A tyrosine on a helix of the target, with a leucine and a phenylalanine about one turn further along, marks the site that this nanobody is modelled to cover. The target is a tetracycline repressor-like C-terminal domain-containing protein from Pusillimonas sp. ANT_WB101. All structures and binding effects described here come from computation, and none has been measured.

Target sequence: MSPARSCGCTTGSIATDLHAWAEQFFEEMTSEPGKAMVRDVIASTAGVGAPVPCSAFTREQIQTMLARAASRGEAAPDMDTVMDRFVAPVMYRNLFQSEPMSAERARALIQSCLDNSD

Starting nanobody: EVQLVESGGGLVQPGGSLRLSCTTSTSLSSIAIMGWYRQAPGKQRELVASIDLDGTTEYADSMKGRFTISRDNARNTVFLEMNNLTTEDTAVYYCNAFVSSRTGWLFLYWGQGTQVTVSS

Folding the sequences together gives this model.
Amino acid sequence: MSPARSCGCTTGSIATDLHAWAEQFFEEMTSEPGKAMVRDVIASTAGVGAPVPCSAFTREQIQTMLARAASRGEAAPDMDTVMDRFVAPVMYRNLFQSEPMSAERARALIQSCLDNSD
Amino acid sequence: EVQLVESGGGLVQPGGSLRLSCTTSTSLSSIAIMGWYRQAPGKQRELVASIDLDGTTEYADSMKGRFTISRDNARNTVFLEMNNLTTEDTAVYYCNAFVSSRTGWLFLYWGQGTQVTVSS
């Protein structure tokens, strides 16, 4: 299958691929369009405990990088690790109105995914 | 499906304290991040505090020093300890959670809320 939706994630290692991807993801989630998208998801589920898918596109981006790492024989974090330790906290904590997550903290989160995959 | 049940709300005088609980139907180790929101009459829901999988906490600026979020993995419960309450803290408090699926989807679950009323 062609990874036609792959962007500039061709650095040759899972560590550099994930860091490059994470920087772009963080920038998008801290932008006004990104914050508005997350607010809309929150508002649409108010008052009822029901699942709401947040992003299939994010999953596909991560899956592409993990597949490339596997084809290179590299150890890599699994999808759950990246989603739980990086994606979820980045999306969730950008909802605070006066103190969003710092870029430094976001880099630490993605690095922890790499550290725990060993 | 994950269920979240809040408890611990009630009537309290200004300056008082309350401890809210949010009990989950699944292990907290399988929940990526949980938090507390509140909604006062006529206002939008606002984020109060969060706690992620590694135990890192965050708070809205107005709650820092007064509110504490914590968790007890053995009881599948996240707490919000609220101190020095004022009438401005009167709201319905909701817990919620982001939970990832095994296929990488992220899901948002909400509890039904618990009322906190600060009144003399």
């Amino acid at each position: 299958m062609s990874p036609a939706r792959s962007c500039g994630c061709t650095t040759g290692s899972i560590a550099t691929d994930l860091h490059a991807w994470a920087e772009q993801f963080f920038e998008e989630m801290t932008s006004e369009p990104g914050k508005a998208m997350v607010r809309d998801v929150i508002a649409s589920t108010a008052g009822v405990g029901a699942p709401v898918p947040c992003s299939a596109f994010t999953r596909e981006q991560i899956q592409t990088m993990l597949a490339r790492a596997a084809s290179r024989g590299e150890a890599a974090p699994d999808m759950d690790t990246v989603m739980d330790r990086f994606v979820a906290p980045v999306m969730y904590r950008n909802l605070f109105q006066s103190e969003p997550m710092s870029a430094e903290r976001a880099r630490a989160l993605i690095q922890s995914c790499l550290d725990n995959s060993d | 499906e994950v269920q979240l049940v809040e408890s611990g709300g009630g009537l309290v005088q200004p300056g008082g304290s309350l401890r809210l609980s949010c009990t989950t139907s699944t292990s907290l180790s399988s929940i990526a991040i949980m938090g507390w929101y509140r909604q006062a009459p006529g206002k939008q829901r606002e984020l109060v505090a969060s706690i992620d999988l590694d135990g890192t906490t965050e708070y809205a600026d107005s709650m820092k020093g007064r509110f504490t979020i914590s968790r007890d993995n053995a009881r599948n419960t996240v707490f919000l300890e609220m101190n020095n309450l004022t009438t401005e803290d009167t709201a319905v408090y909701y817990c919620n959670a982001f939970v990832s699926s095994r296929t990488g989807w992220l899901f948002l679950y909400w509890g039904q809320g618990t009322q906190v009323t600060v009144s003399s």

Residues are numbered sequentially along each chain, without an antibody numbering scheme. The tyrosine is the target's Y92, initially surrounded by the binder's I33, Y37, L47, S50, N96 and F98. Each round mutates the binder and compares the result with the parent sequence, the best design up to that point.

Round 1 combines G35H, T103E and L108I, and the variant is predicted to be a far weaker binder than the parent sequence. In the parent, the backbones of binder G35 (CDR1) and T103 (CDR3) hydrogen-bond to target Y92 and R59 respectively, while binder L108 (CDR3) rests against target I42. The variant has no reliable placement, so its contacts cannot tell us which mutation is responsible.

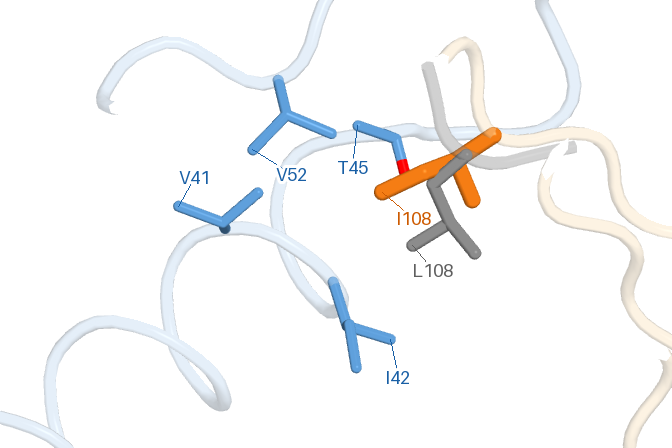
L108I near target V41, I42, T45 and V52, with the old side chain gray, the new one orange and target residues blue. The close-ups each come from a single predicted structure, whose polar contacts are dashed; the discussion ignores those that don't recur across predictions.

Round 2 makes S101K and L106H in CDR3, which seem to hurt predicted binding badly. Binder S101 only grazes target D80, while binder L106 lies against target A88. No dependable complex emerges; a polar histidine may be a poor match for that nonpolar surface.

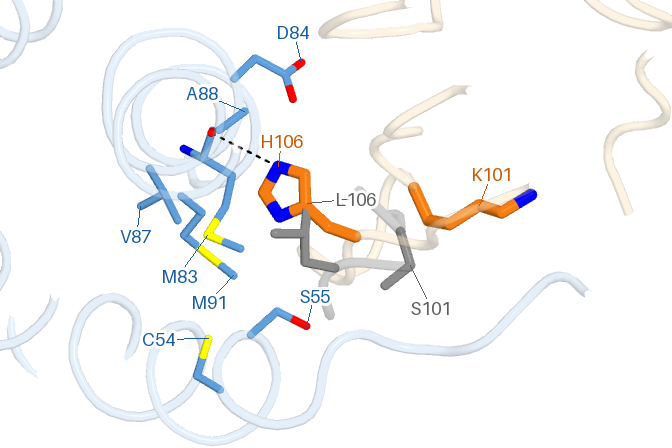
L106H and S101K, with target S55, M83, D84, V87, A88 and M91.

Round 3 brings I33D and S100D, and the consequence for modelled complex formation is a large loss. Binder I33 contacts target A88, P89 and Y92, and binder S100 hydrogen-bonds to target D84. The variant's position is uncertain, but we can suspect two costs: burying one carboxylate and setting the other beside a like charge.

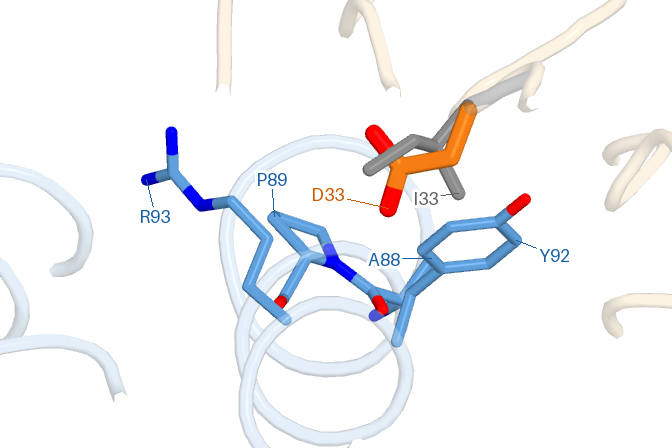
I33D laid onto the parent's pose, with target A88, P89, Y92 and R93.

Round 4 introduces M34L, G104L and L108T, and according to the prediction the variant binds far worse than the parent sequence. Binder M34 brushes target Y92, and binder G104 brushes target R59, M79 and M83. No trustworthy arrangement results. Threonine would offer target I42 less nonpolar surface than leucine does, which may contribute.

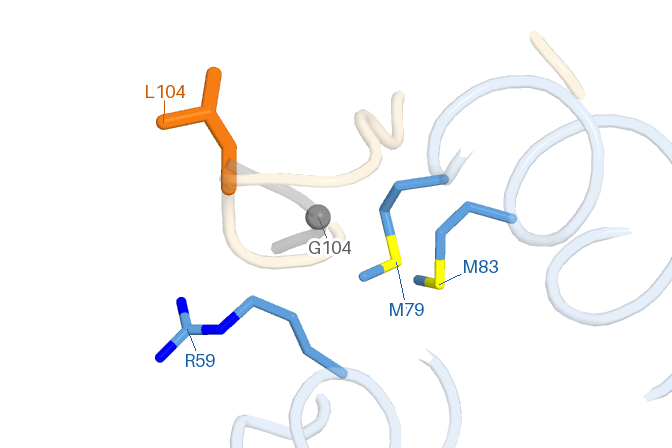
G104L laid onto the parent's pose, with target R59, M79 and M83.

Round 5 pairs F98A with S100F in CDR3, and predicted affinity is greatly reduced. The variant does not settle on the target. Alanine removes the ring that covers target A88, M91 and Y92, while phenylalanine cannot replace the serine hydroxyl as a partner for target D84, so either could be costly.

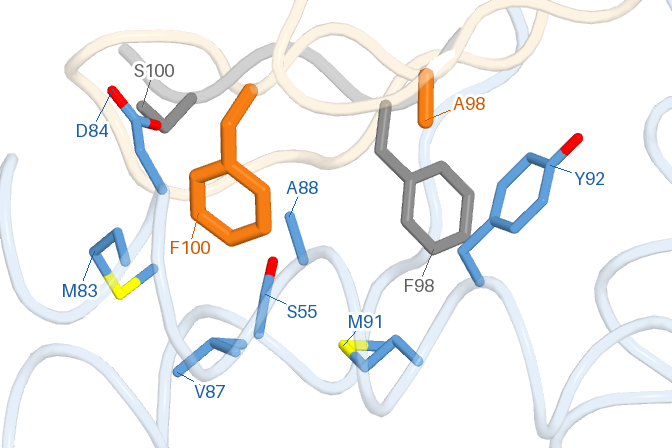
S100F and F98A, with target M83, D84, A88, M91 and Y92.

Round 6 makes S29F and T103E, giving what is expected to be a much weaker binder. Binder S29, in CDR1, has no consistent target partner, and binder T103 bonds to target R59 through its backbone, which glutamate shares. The variant cannot be placed reliably, and the parent's contacts do not explain why.

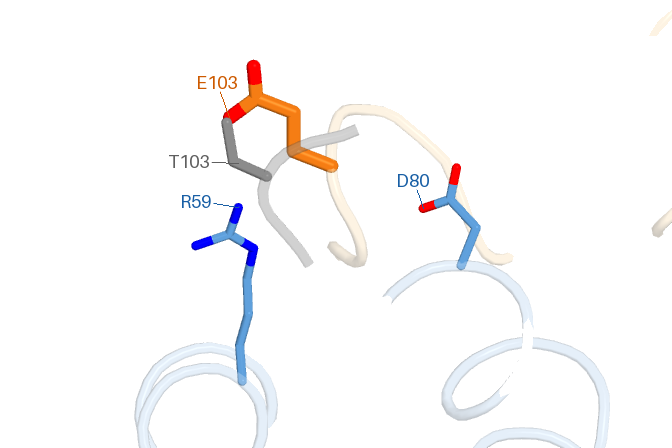
T103E beside target R59 and D80.

Round 7 makes M34V and L53T, which seem to hurt predicted binding. Binder M34 only skims target Y92, and binder L53, in CDR2, skims target D84 and R85. The variant's binding geometry is unresolved, and such light contacts offer little explanation.

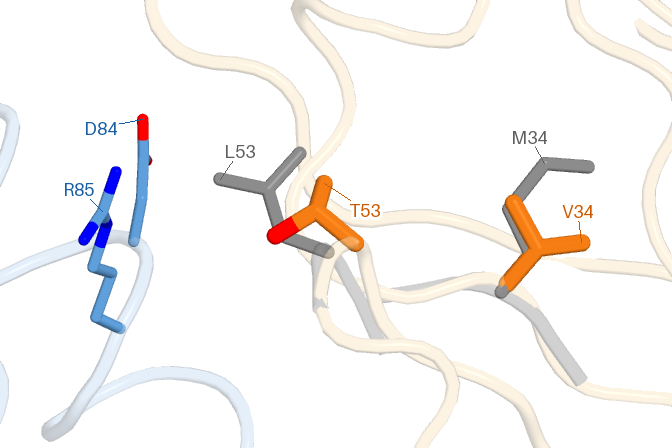
L53T and M34V laid onto the parent's pose, with target D84 and R85.

Round 8 joins I33E to R102H, for a large loss in modelled complex formation. Binder R102, in CDR3, has no regular contact at this stage, and the variant finds no convincing position. As in round 3, an acid replaces the isoleucine facing target A88, P89 and Y92, suggesting that this patch dislikes charge.

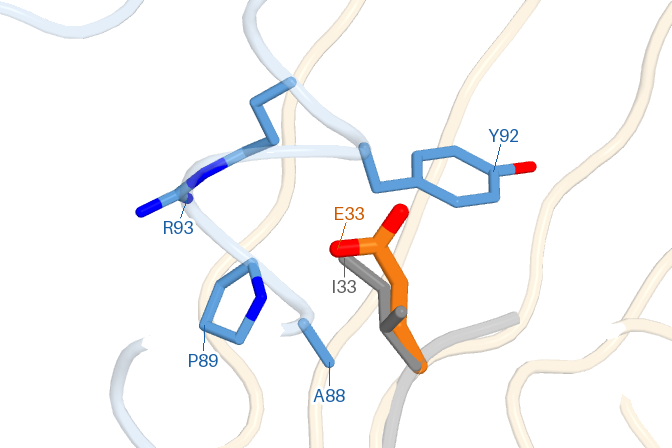
I33E laid onto the parent's pose, with target A88, P89, Y92 and R93.

Round 9 introduces L106I and Y109I in CDR3, and the prediction is that the variant binds worse than the parent sequence. Binder Y109 has no stable partner, whereas binder L106 meets target A88. Isoleucine keeps the hydrophobicity but branches nearer the backbone, so shape may matter, though the complex is too uncertain to show it.

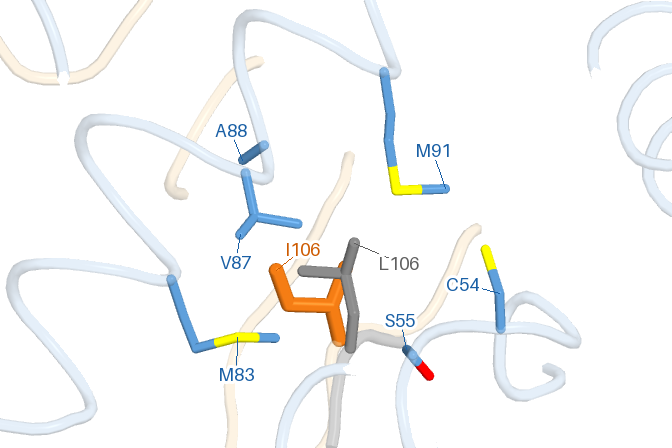
L106I, with target S55, M83, V87, A88 and M91.

Round 10 makes G104H and W105Y in CDR3, and predicted affinity is improved. Where glycine made only glancing contacts, binder H104 lies against target R59 and M79 and hydrogen-bonds to target D80. Binder Y105 keeps tryptophan's contacts with target A56 and R59, trades P53 for S55, and adds a hydrogen bond to R59. Rings with polar groups plausibly suit this partly charged surface. In the framework, binder Y37 gains a hydrogen bond to the backbone of target Y92. Both mutations enter the parent sequence.

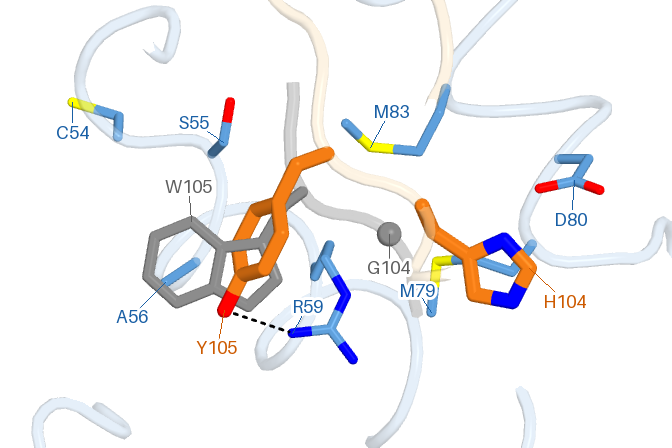
W105Y and G104H, with target S55, A56, R59, M79 and D80.

Round 11 combines I33V, T103E and L108F, and the variant is predicted to be a stronger binder than the parent sequence. Binder V33 preserves the contacts with target A88, P89 and Y92, and binder E103 preserves the backbone bond to target R59. At binder position 108, leucine was touching target L95 and making a backbone bond with A50; phenylalanine spans target V41, I42, V52, Y92 and L95. Fuller occupation of this hydrophobic pocket is the likeliest explanation, although it is not tested alone. All three are carried forward, including T103E, so its presence in two earlier losing variants did not make it unusable.

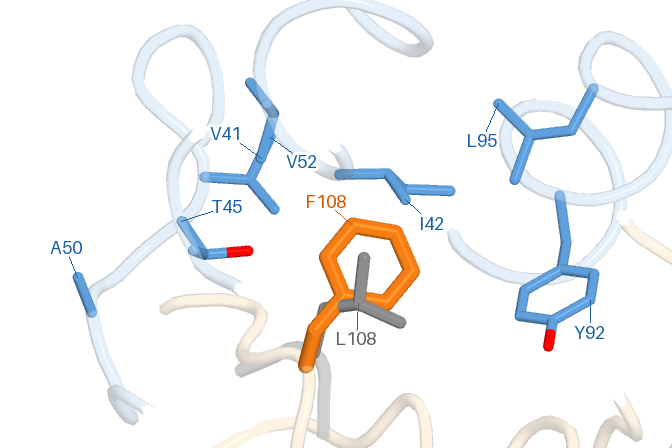
L108F among target V41, I42, V52, Y92 and L95.

Round 12 makes S30Y and Y105W, which seem to hurt predicted binding severely. In CDR1, binder Y30 loses serine's faint contact with target D84. The restored tryptophan meets target A56 and R59 but not P51 and S55, which tyrosine also reaches in the current parent, and binder Y37 loses its hydrogen bond to target Y92. This hints that tyrosine fits better, though S30Y may share the blame.

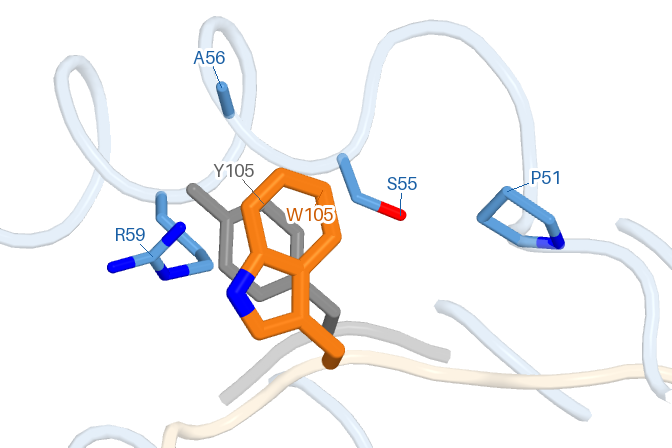
Y105W, with target P51, S55, A56 and R59.

Round 13 brings A32R, T56Y and L106T, and the modelled complex suffers a large loss. In the parent, binder A32 adjoins target D84, binder T56 hydrogen-bonds to target R105, and binder L106 nestles among target V52, M83, V87 and A88. The variant has no credible docking. Threonine may fill the leucine's niche poorly, while the other two mutations add bulk at existing contacts.

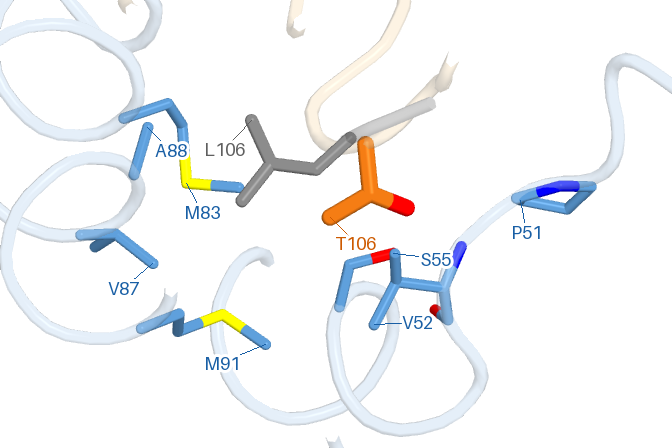
L106T laid onto the parent's pose, with target V52, M83, V87 and A88.

Round 14 introduces S100N and F107L, and according to the prediction the variant binds better than the parent sequence. Serine at binder position 100 was hydrogen-bonding to target D80 and D84; asparagine reaches both and R59 too, perhaps because its amide can both donate and accept. Binder L107 keeps phenylalanine's contact with target P51 but gives up G49 and A50. Meanwhile, binder R102 forms a salt bridge with target D80, and binder H104 loses its contacts with target R59, M79 and D80. Both mutations join the parent sequence.

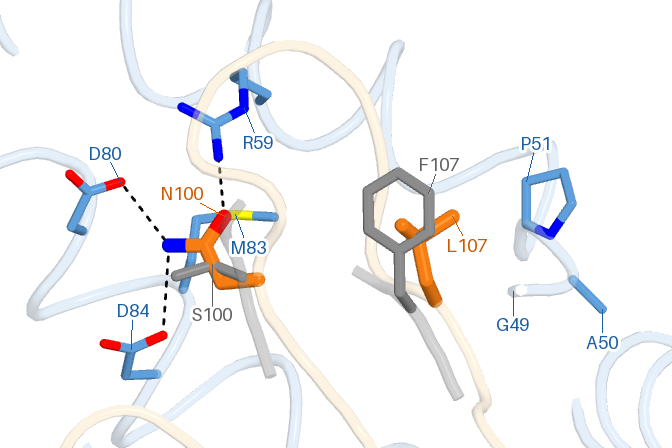
S100N and F107L, with target G49, A50, P51, R59, D80 and D84.

Round 15 makes M34A and F98L, and predicted affinity is reduced. Binder position 34 remains marginal to target Y92. Binder L98 still meets target A88 and Y92 but loses the ring's contacts with V52 and M91, and binder Y37 again loses its bond to target Y92. Together with round 5, this suggests that smaller side chains underfill the space.

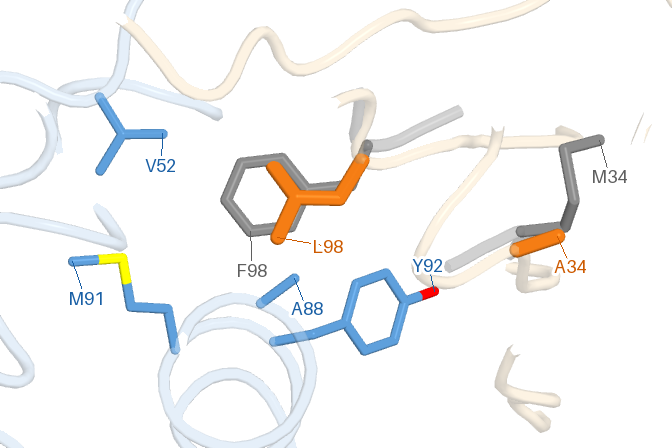
F98L and M34A, with target V52, A88, M91 and Y92.

Round 16 pairs A32V with H104N, yielding a predicted binder far weaker than the parent sequence. Binder V32 keeps the contact with target D84 and adds A88. Binder N104 lacks histidine's backbone bond with target A56 and only brushes C54 and R59, and the bond from binder Y37 to target Y92 disappears. An added contact apparently need not compensate for lost hydrogen bonds.

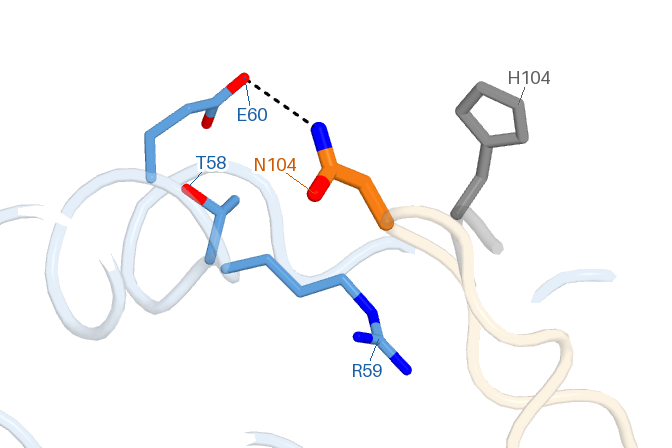
H104N near target T58, R59 and E60.

Round 17 makes G35R and Y105F, which seem to hurt predicted binding greatly. Binder G35 lies at the edge of target Y92, and binder Y105 now rests against target P51, P53 and A56. The variant cannot be positioned with confidence. Arginine may crowd the surroundings of target Y92, as histidine may have in round 1, but the missing hydroxyl could also matter.

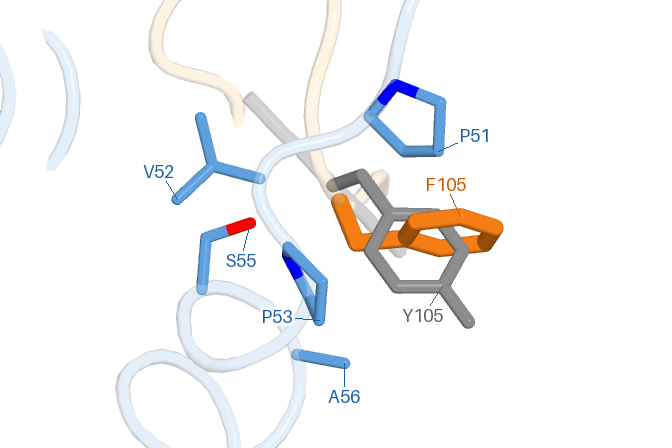
Y105F laid onto the parent's pose, with target P51, V52, P53, S55 and A56.

The best design is the round 14 variant, carrying I33V, S100N, T103E, G104H, W105Y, F107L and L108F. It is predicted to bind far better than the starting nanobody, with a confidently modelled interface.

Final nanobody: EVQLVESGGGLVQPGGSLRLSCTTSTSLSSIAVMGWYRQAPGKQRELVASIDLDGTTEYADSMKGRFTISRDNARNTVFLEMNNLTTEDTAVYYCNAFVNSREHYLLFYWGQGTQVTVSS

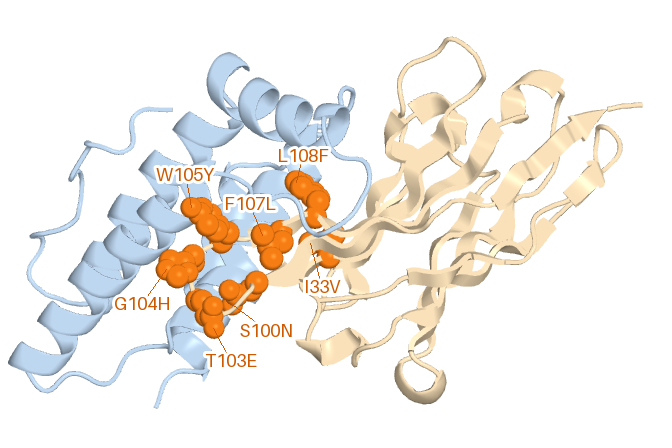
The final complex, with the target pale blue, the binder pale orange and side chains that differ from the start as orange spheres.

The predictions favor a binder that encloses target Y92 and its nonpolar neighbors. That means a modest aliphatic side chain at binder position 33, phenylalanine at 98 and 108, and leucine at 106, with binder Y37 and N96 hydrogen-bonding to the tyrosine. Binder H104, L106 and F108 also make backbone bonds along the target's A50 to A56 stretch, where tyrosine is the favored ring at binder position 105.

Around this core, the predictions favor complementary polar groups: a neutral amide at binder position 100 among target R59, D80 and D84, and salt bridges from binder R102, D54 and E58 to target D80, R105 and R93 respectively. They disfavor variants with acids at binder positions 33 or 100, bulk at 35, smaller side chains at 98, or polar or beta-branched residues at 106. Since every round changes several residues together, these preferences for individual positions remain inferences.